Changing a nanobody against a heparinase II/III-like protein

The target is a heparinase II/III-like C-terminal domain-containing protein from Litorivicinus lipolyticus, possibly just one domain of it.

Target sequence: MNGLSRLLCRYRRLTGKVTHHRRWLAEPTSLIISDELEGRYSNAVAYWHFHPDIQLVPVNDTSFEVTLPQGQVVRLNITGAVVEVRDSTWHPGFGQSVSNTKLALKLSGYTLETHIEWSSG

The site consists mostly of strands and centres on two target stretches, P58 to F64 and V82 to D87, along with S99 to T101. The binder is a nanobody (VHH) of 124 residues.

Starting binder: QVQLQESGGGLVQAGGSLRLSCAASGRTIRILSMGWFRQAPGKEREFVAAVRWFDGKTYYADSVKGRFTISRDNAKNTVFLQMNSLKPEDTAVYYCAGSSLLSITTPEEDYRYWGKGTQVTVSS

The predicted pose of the binder on its target:
Amino acid sequence: MNGLSRLLCRYRRLTGKVTHHRRWLAEPTSLIISDELEGRYSNAVAYWHFHPDIQLVPVNDTSFEVTLPQGQVVRLNITGAVVEVRDSTWHPGFGQSVSNTKLALKLSGYTLETHIEWSSG
Amino acid sequence: QVQLQESGGGLVQAGGSLRLSCAASGRTIRILSMGWFRQAPGKEREFVAAVRWFDGKTYYADSVKGRFTISRDNAKNTVFLQMNSLKPEDTAVYYCAGSSLLSITTPEEDYRYWGKGTQVTVSS
């Protein structure tokens, strides 16, 4: 579970009078994160920040295989957003900068759903 | 930064063929798909074809389907557009473009990286 704490999704730059609700549904081999916006907005972007030791491999229009630092592979599937892969920087210590990966999820409408799935072992 | 460089444009008679190339350099790891757009004089730029880097999925505009083939060379970070059965209507400046979006059906405004273009002229 260590790698999941490094996948934090955060909203940035919500404009107007917008209310954001987030729900979590944990199942034995999956985690579903549901985000819902209420009100008017012009732009809503959610960001996922990945620890430098995490590898992302695109699989199709909506999903990635994510390899965690200990080698476990999970499937990440995103519905309700246009997904962009970006470079980012990670600051592990004083004056240090390491490249990592960031996903920018530009919401297409009022809902965003993120599914994280893994194999039962 | 990412740079895209087109080559292979020129003058060709109707019915002929041309092969365009687009070489990507710089921080290309963030390019998930590459495509071609074209702009004829007095017209808006229009989509021609795209290929997704990681799985090779392709998408073509209806006007070029069956005549144009897009392909990639992963080792050289290069995409190609093979243009056969060329028509005067294919005359345009052809632009290579790159996208960091996961979807293959990417609107023009979401292509982040653009080449300077190469002229293709098809004489009747």
């Amino acid at each position: 579970m260590n790698g999941l704490s490094r996948l934090l999704c955060r909203y940035r730059r919500l404009t107007g009078k917008v209310t954001h609700h987030r729900r979590w549904l944990a199942e034995p081999t999956s985690l579903i994160i549901s985000d819902e916006l209420e009100g008017r907005y012009s732009n809503a972007v959610a960001y996922w920040h990945f620890h430098p030791d995490i590898q992302l491999v695109p699989v199709n229009d909506t999903s990635f295989e994510v390899t965690l630092p200990q080698g476990q592979v999970v499937r990440l599937n995103i519905t309700g957003a246009v997904v962009e892969v970006r470079d980012s920087t990670w600051h592990p210590g004083f004056g240090q900068s390491v490249s990592n990966t960031k996903l920018a999820l530009k919401l297409s409408g009022y809902t965003l759903e993120t599914h994280i799935e893994w194999s039962s072992g | 930064q990412v740079q895209l460089q087109e080559s292979g444009g020129g003058l060709v008679q109707a019915g002929g063929s041309l092969r365009l190339s687009c070489a990507a350099s710089g921080r290309t790891i963030r390019i998930l798909s590459m495509g071609w757009f074209r702009q004829a004089p007095g017209k808006e730029r229009e989509f021609v074809a795209a290929v997704r880097w990681f799985d090779g999925k392709t998408y073509y505009a209806d006007s070029v389907k069956g005549r144009f083939t897009i392909s990639r060379d992963n080792a050289k970070n290069t995409v190609f557009l093979q243009m056969n059965s060329l028509k005067p209507e294919d005359t345009a400046v052809y632009y290579c473009a790159g996208s960091s979006l996961l979807s293959i059906t990417t609107p023009e405004e979401d292509y982040r990286y653009w080449g300077k273009g190469t002229q293709v002229t098809v004489s009747s």

Numbering runs sequentially along each chain, with no antibody scheme. None of these binders has been made or tested, so structures and outcomes alike are computed. Each round alters the best design so far, called the reference, and is compared with it.

Round 1. Binder L102, in CDR3, nestles among target P58, N60, D61, T62, F64 and V83, and its backbone hydrogen-bonds to that of V83. Is L102F predicted to let the binder engage the target more strongly?

Prediction: No, less strongly. No reliable bound arrangement emerges, perhaps because the rigid ring fits this hollow less well than leucine.

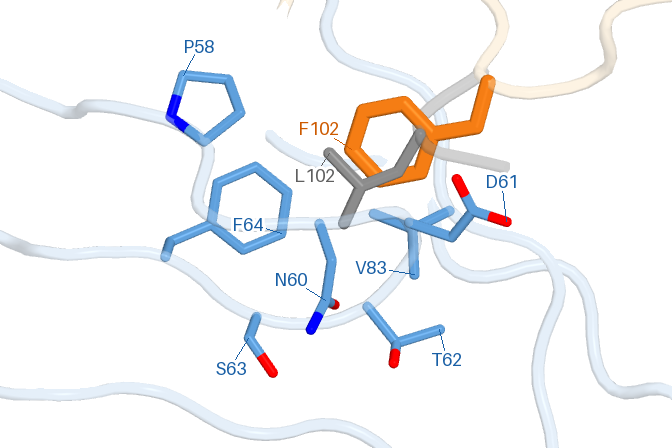
L102F is shown near target P58, F64 and V83, with the old side chain gray, the new one orange and target residues blue. Only one of the repeated predictions is pictured each time, with dashes for its possible hydrogen bonds; the text counts only contacts that most of the models share.

Round 2. L102Y puts a hydroxyl-bearing ring in place of the same leucine, beside target P58 and V83. Is it expected to be a gain-of-affinity substitution?

Prediction: No, it reduces modelled affinity. The binder's placement is uncertain, and ring bulk may again be the cause.

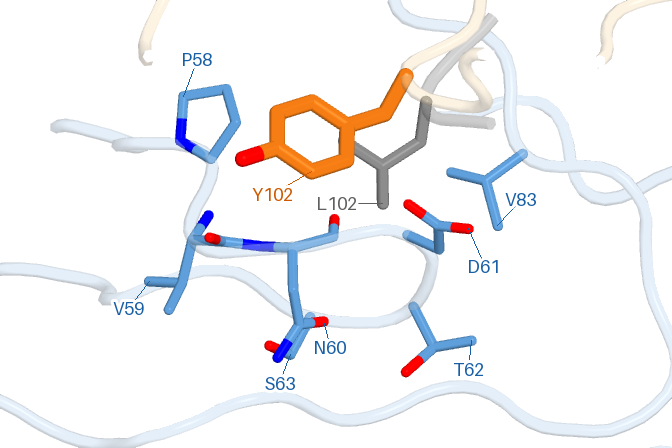
L102Y is laid onto the reference pose near target P58, N60 and V83.

Round 3. Binder S100, in CDR3, makes a backbone-to-backbone hydrogen bond with target V85. Should I expect S100H to boost binding?

Prediction: No, expect a decline. The variant has no dependable pose. Paired backbones lie close together, which may leave little room for histidine.

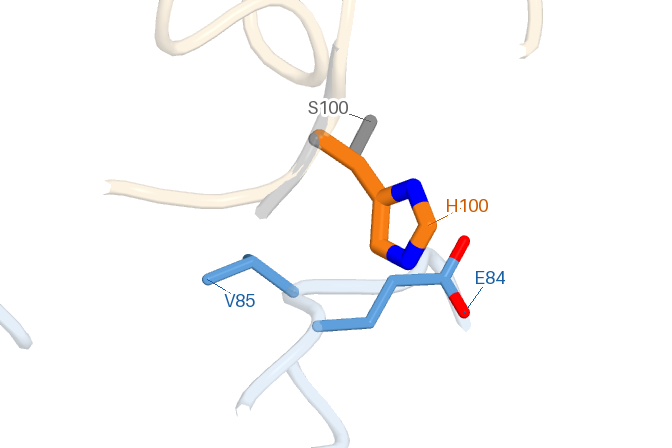
S100H is laid onto the reference pose beside target E84 and V85.

Round 4. Binder R30, in CDR1, lies against target R86 and D87, forming a salt bridge with D87 and a hydrogen bond to target T101. Would R30K be expected to disrupt binding?

Prediction: No, computed binding looks undisturbed, and the reference stays as it is. Lysine keeps only the salt bridge, which suggests that arginine's other contacts add little overall.

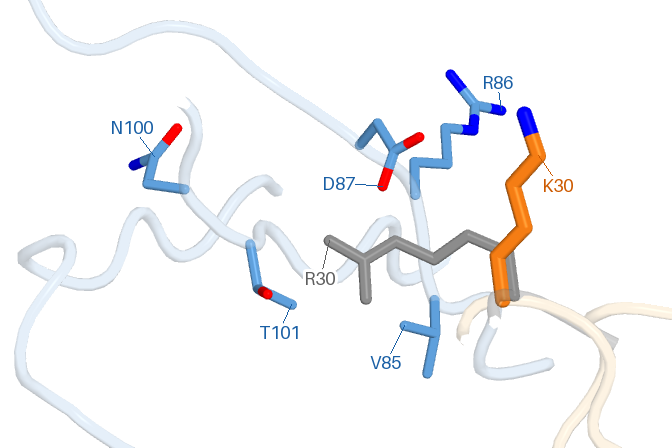
R30K is shown with target R86, D87 and T101.

Round 5. S100G removes the side chain from the binder serine that pairs with the backbone of target V85. Could you let me know whether it is likely to hurt the interaction?

Prediction: No, it is predicted to help, and S100G joins the reference. The backbone bond persists. Binder R27 gains a hydrogen bond to target S99 and binder R112 settles against target R86, while binder L101 loses touch with target V82. Glycine's small size and flexibility may let the loop sit more comfortably along the strand.

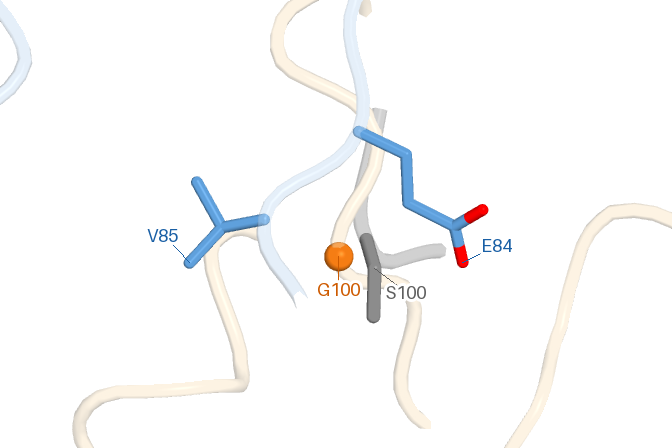
S100G is shown beside target E84 and V85.

Round 6. Binder L102 now touches target N60, D61, T62, F64 and V83. Tell me whether the L102V variant gains or loses predicted affinity.

Prediction: It loses a great deal of predicted affinity, and no trustworthy complex results. Valine is shorter and branches next to the backbone, so it probably underfills the hollow.

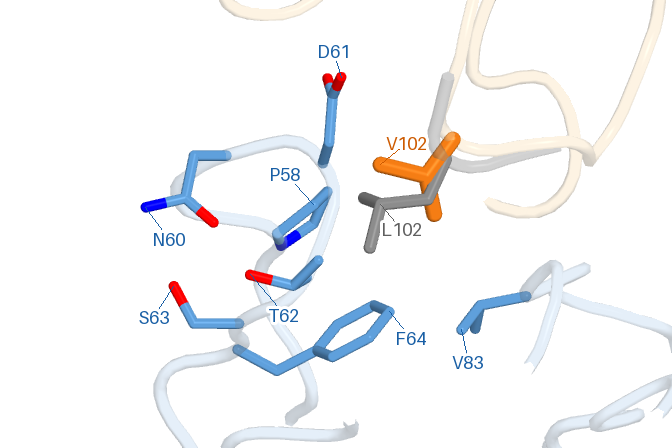
L102V is shown among target N60, T62, F64 and V83.

Round 7. Binder R112, in CDR3, forms a salt bridge with target E84 and rests against target R86 despite their like charges. Will R112I let the modelled binder engage more strongly?

Prediction: No, far less strongly in the model. The pose is unresolved, but isoleucine cannot pair with a negative charge, a plausible reason for the loss.

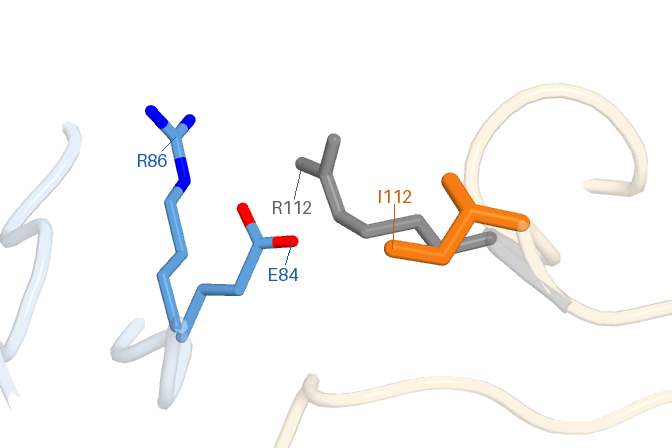
R112I is shown with target E84 and R86.

Round 8. Binder G100 meets target V85 backbone to backbone. Is G100L expected to be a gain-of-affinity substitution?

Prediction: No, it sharply reduces computed affinity. The binder finds no convincing position, and leucine may crowd the paired backbones apart.

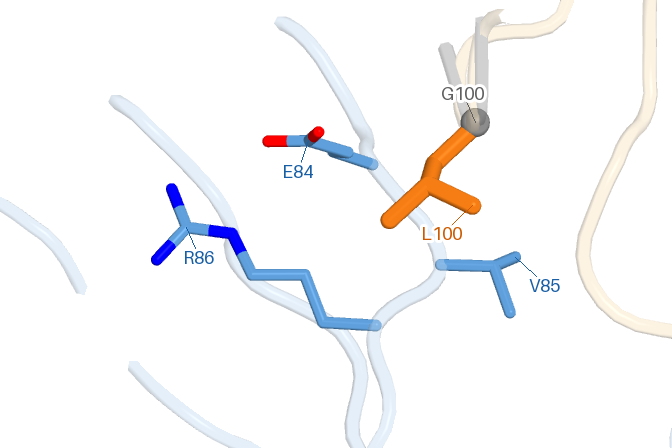
G100L is laid onto the reference pose near target E84, V85 and R86.

Round 9. Binder L102 still sits between target F64, V83 and their neighbours. With glycine now at binder position 100, should I expect L102Y to boost binding?

Prediction: No, expect a steep decline. Again the complex is poorly defined, so the nearby glycine apparently does not make room for a ring.

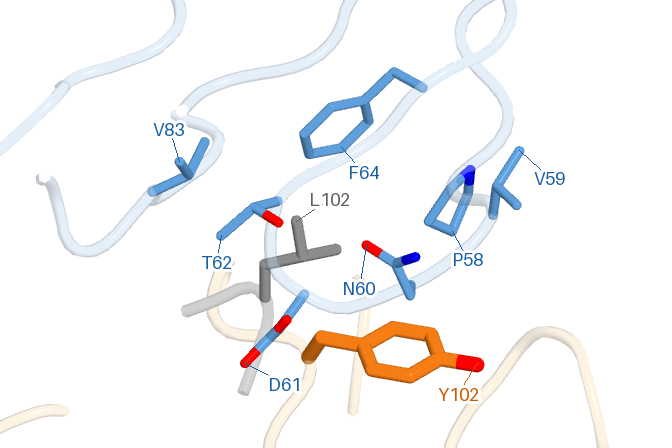
L102Y is shown among target P58, N60, F64 and V83.

Round 10. R112Y puts an aromatic residue in place of the binder arginine that contacts target E84 and R86. Would it be expected to disrupt binding?

Prediction: Yes, predicted binding is severely disrupted, with no reliable pose. Tyrosine can form hydrogen bonds but is uncharged like isoleucine, which suggests that the salt bridge matters.

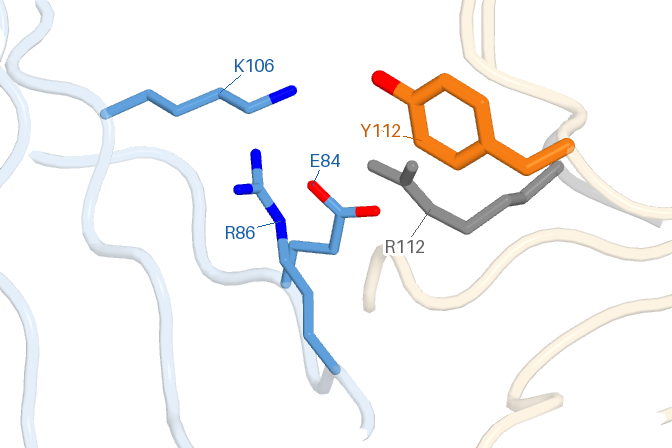
R112Y is shown with target E84, R86 and K106.

Round 11. Binder R30 now lies against target D87 and T101, with a salt bridge to D87 and hydrogen bonds to T101 and the backbone of target N100. Could you tell me whether R30N is likely to hurt the interaction?

Prediction: No, it is expected to help, and R30N is carried forward. Asparagine makes just a hydrogen bond to target D87, and binder R27 loses its bond to target S99. These contacts do not explain the gain, though a short side chain may cost less to hold still.

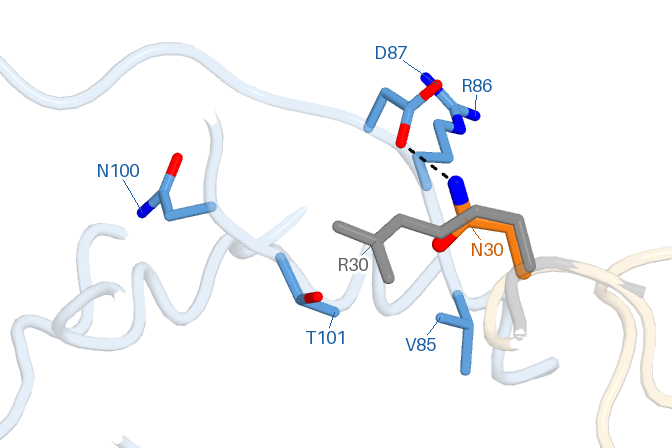
R30N is shown with target D87, N100 and T101.

Round 12. Binder G100 retains its backbone bond with target V85. Tell me whether the G100Y variant gains or loses predicted affinity.

Prediction: It loses heavily in predicted affinity and cannot be placed with confidence. As with histidine and leucine, crowding is the likely cause.

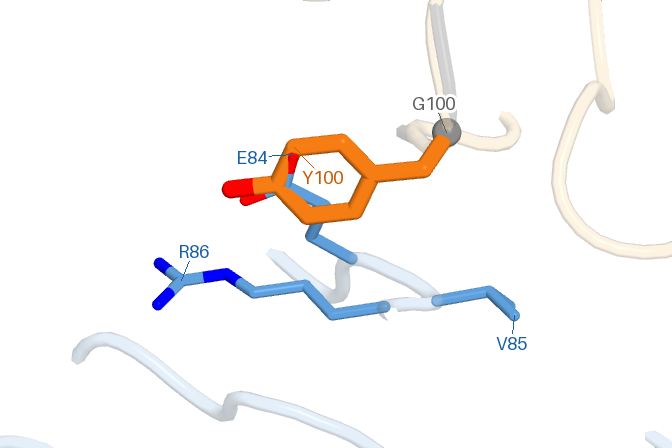
G100Y is laid onto the reference pose beside target E84, V85 and R86.

Round 13. Binder T106, in CDR3, has no lasting contact with the target. Is T106L predicted to let the binder engage more strongly?

Prediction: No, much less strongly. No clear complex emerges, and direct contacts offer no explanation. Threonine may help maintain the shape of the loop.

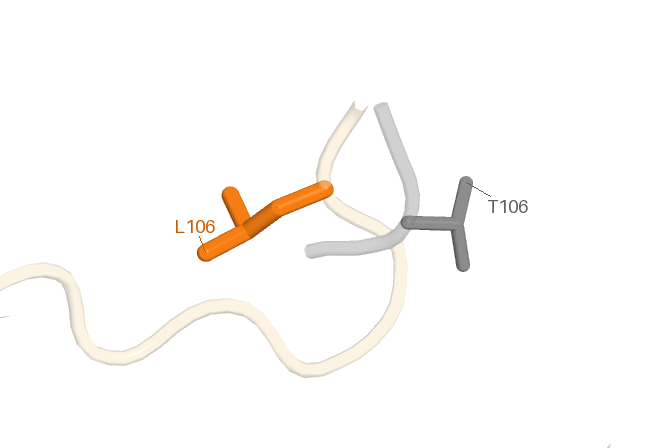
T106L is shown with no target residue near enough to draw.

Round 14. Binder L101, in CDR3, leans on target E84. Is L101I expected to be a gain-of-affinity substitution?

Prediction: Yes, modelled affinity improves, and L101I enters the reference. Isoleucine touches target V82 as well as E84. Its branching also favors an extended backbone, which may support the strand pairing on either side.

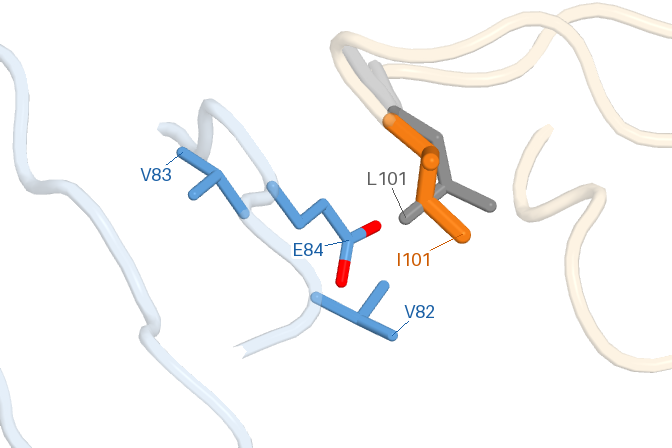
L101I is shown against target V82, V83 and E84.

Round 15. Binder R52, in CDR2, forms a salt bridge with target D61, a loop residue. Should I expect R52K to boost binding?

Prediction: No, expect a decline. Lysine keeps the bridge, so charge alone does not account for the result. Arginine's longer reach and broader hydrogen-bonding group may suit the aspartate better.

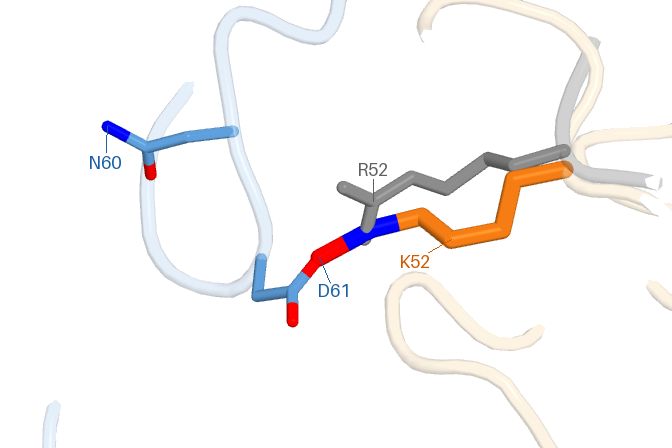
R52K is shown with target N60 and D61.

Round 16. Binder N30 hydrogen-bonds to target D87. Would N30R, which restores the starting residue, be expected to disrupt binding?

Prediction: Yes, computed binding is badly disrupted, so asparagine stays. Arginine touches target D87 and regains that salt bridge, and binder D110 gains one with target K106. However, binder R27 loses hydrogen bonds to target T101 and the backbone of target N100. A long, positive side chain here may compete with R27 for the same patch.

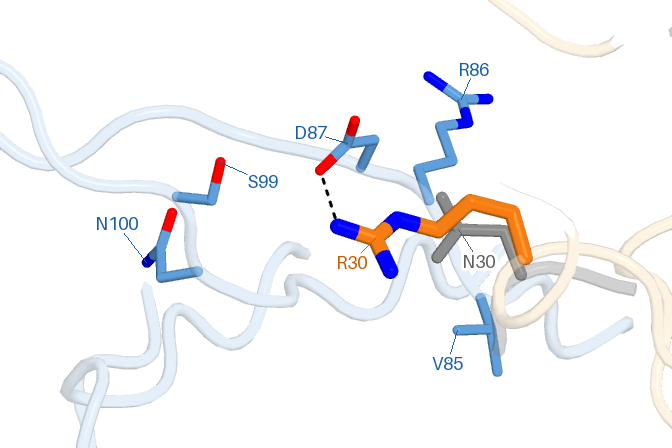
N30R is shown with target R86, D87 and N100.

The best design overall is R30N/S100G/L101I. It is predicted to bind far better than the start, and its modelled interface carries moderate confidence.

Final binder: QVQLQESGGGLVQAGGSLRLSCAASGRTINILSMGWFRQAPGKEREFVAAVRWFDGKTYYADSVKGRFTISRDNAKNTVFLQMNSLKPEDTAVYYCAGSGILSITTPEEDYRYWGKGTQVTVSS

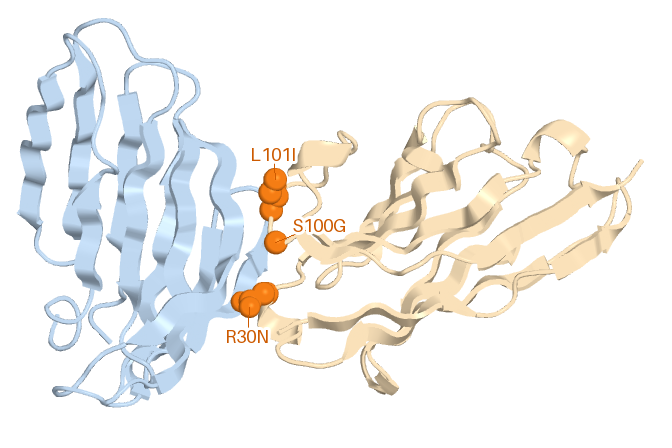
The final complex is shown with the target pale blue, the binder pale orange and the side chains that differ from the start as orange spheres.

The predictions favor a binder whose CDR3 pairs its backbone with target V83 and V85. In that loop they prefer glycine at 100, isoleucine at 101 against target V82 and E84, and leucine at 102 in the hollow beside target F64. Around this core they favor arginine at binder 112 and 52, facing target E84 and D61 respectively. A short, neutral asparagine suits binder position 30, near the salt bridge from binder R27 to target D87. Binder L32 covers target V85 and binder F54 covers target P58 to N60, though neither these nor R27 are varied.

The changes to avoid, by these predictions, are bulky side chains at binder 100, rings or valine at 102, uncharged replacements at 112, lysine at 52 and a return to arginine at 30. They also favor keeping binder T106 over leucine, even though it has no steady contact with the target.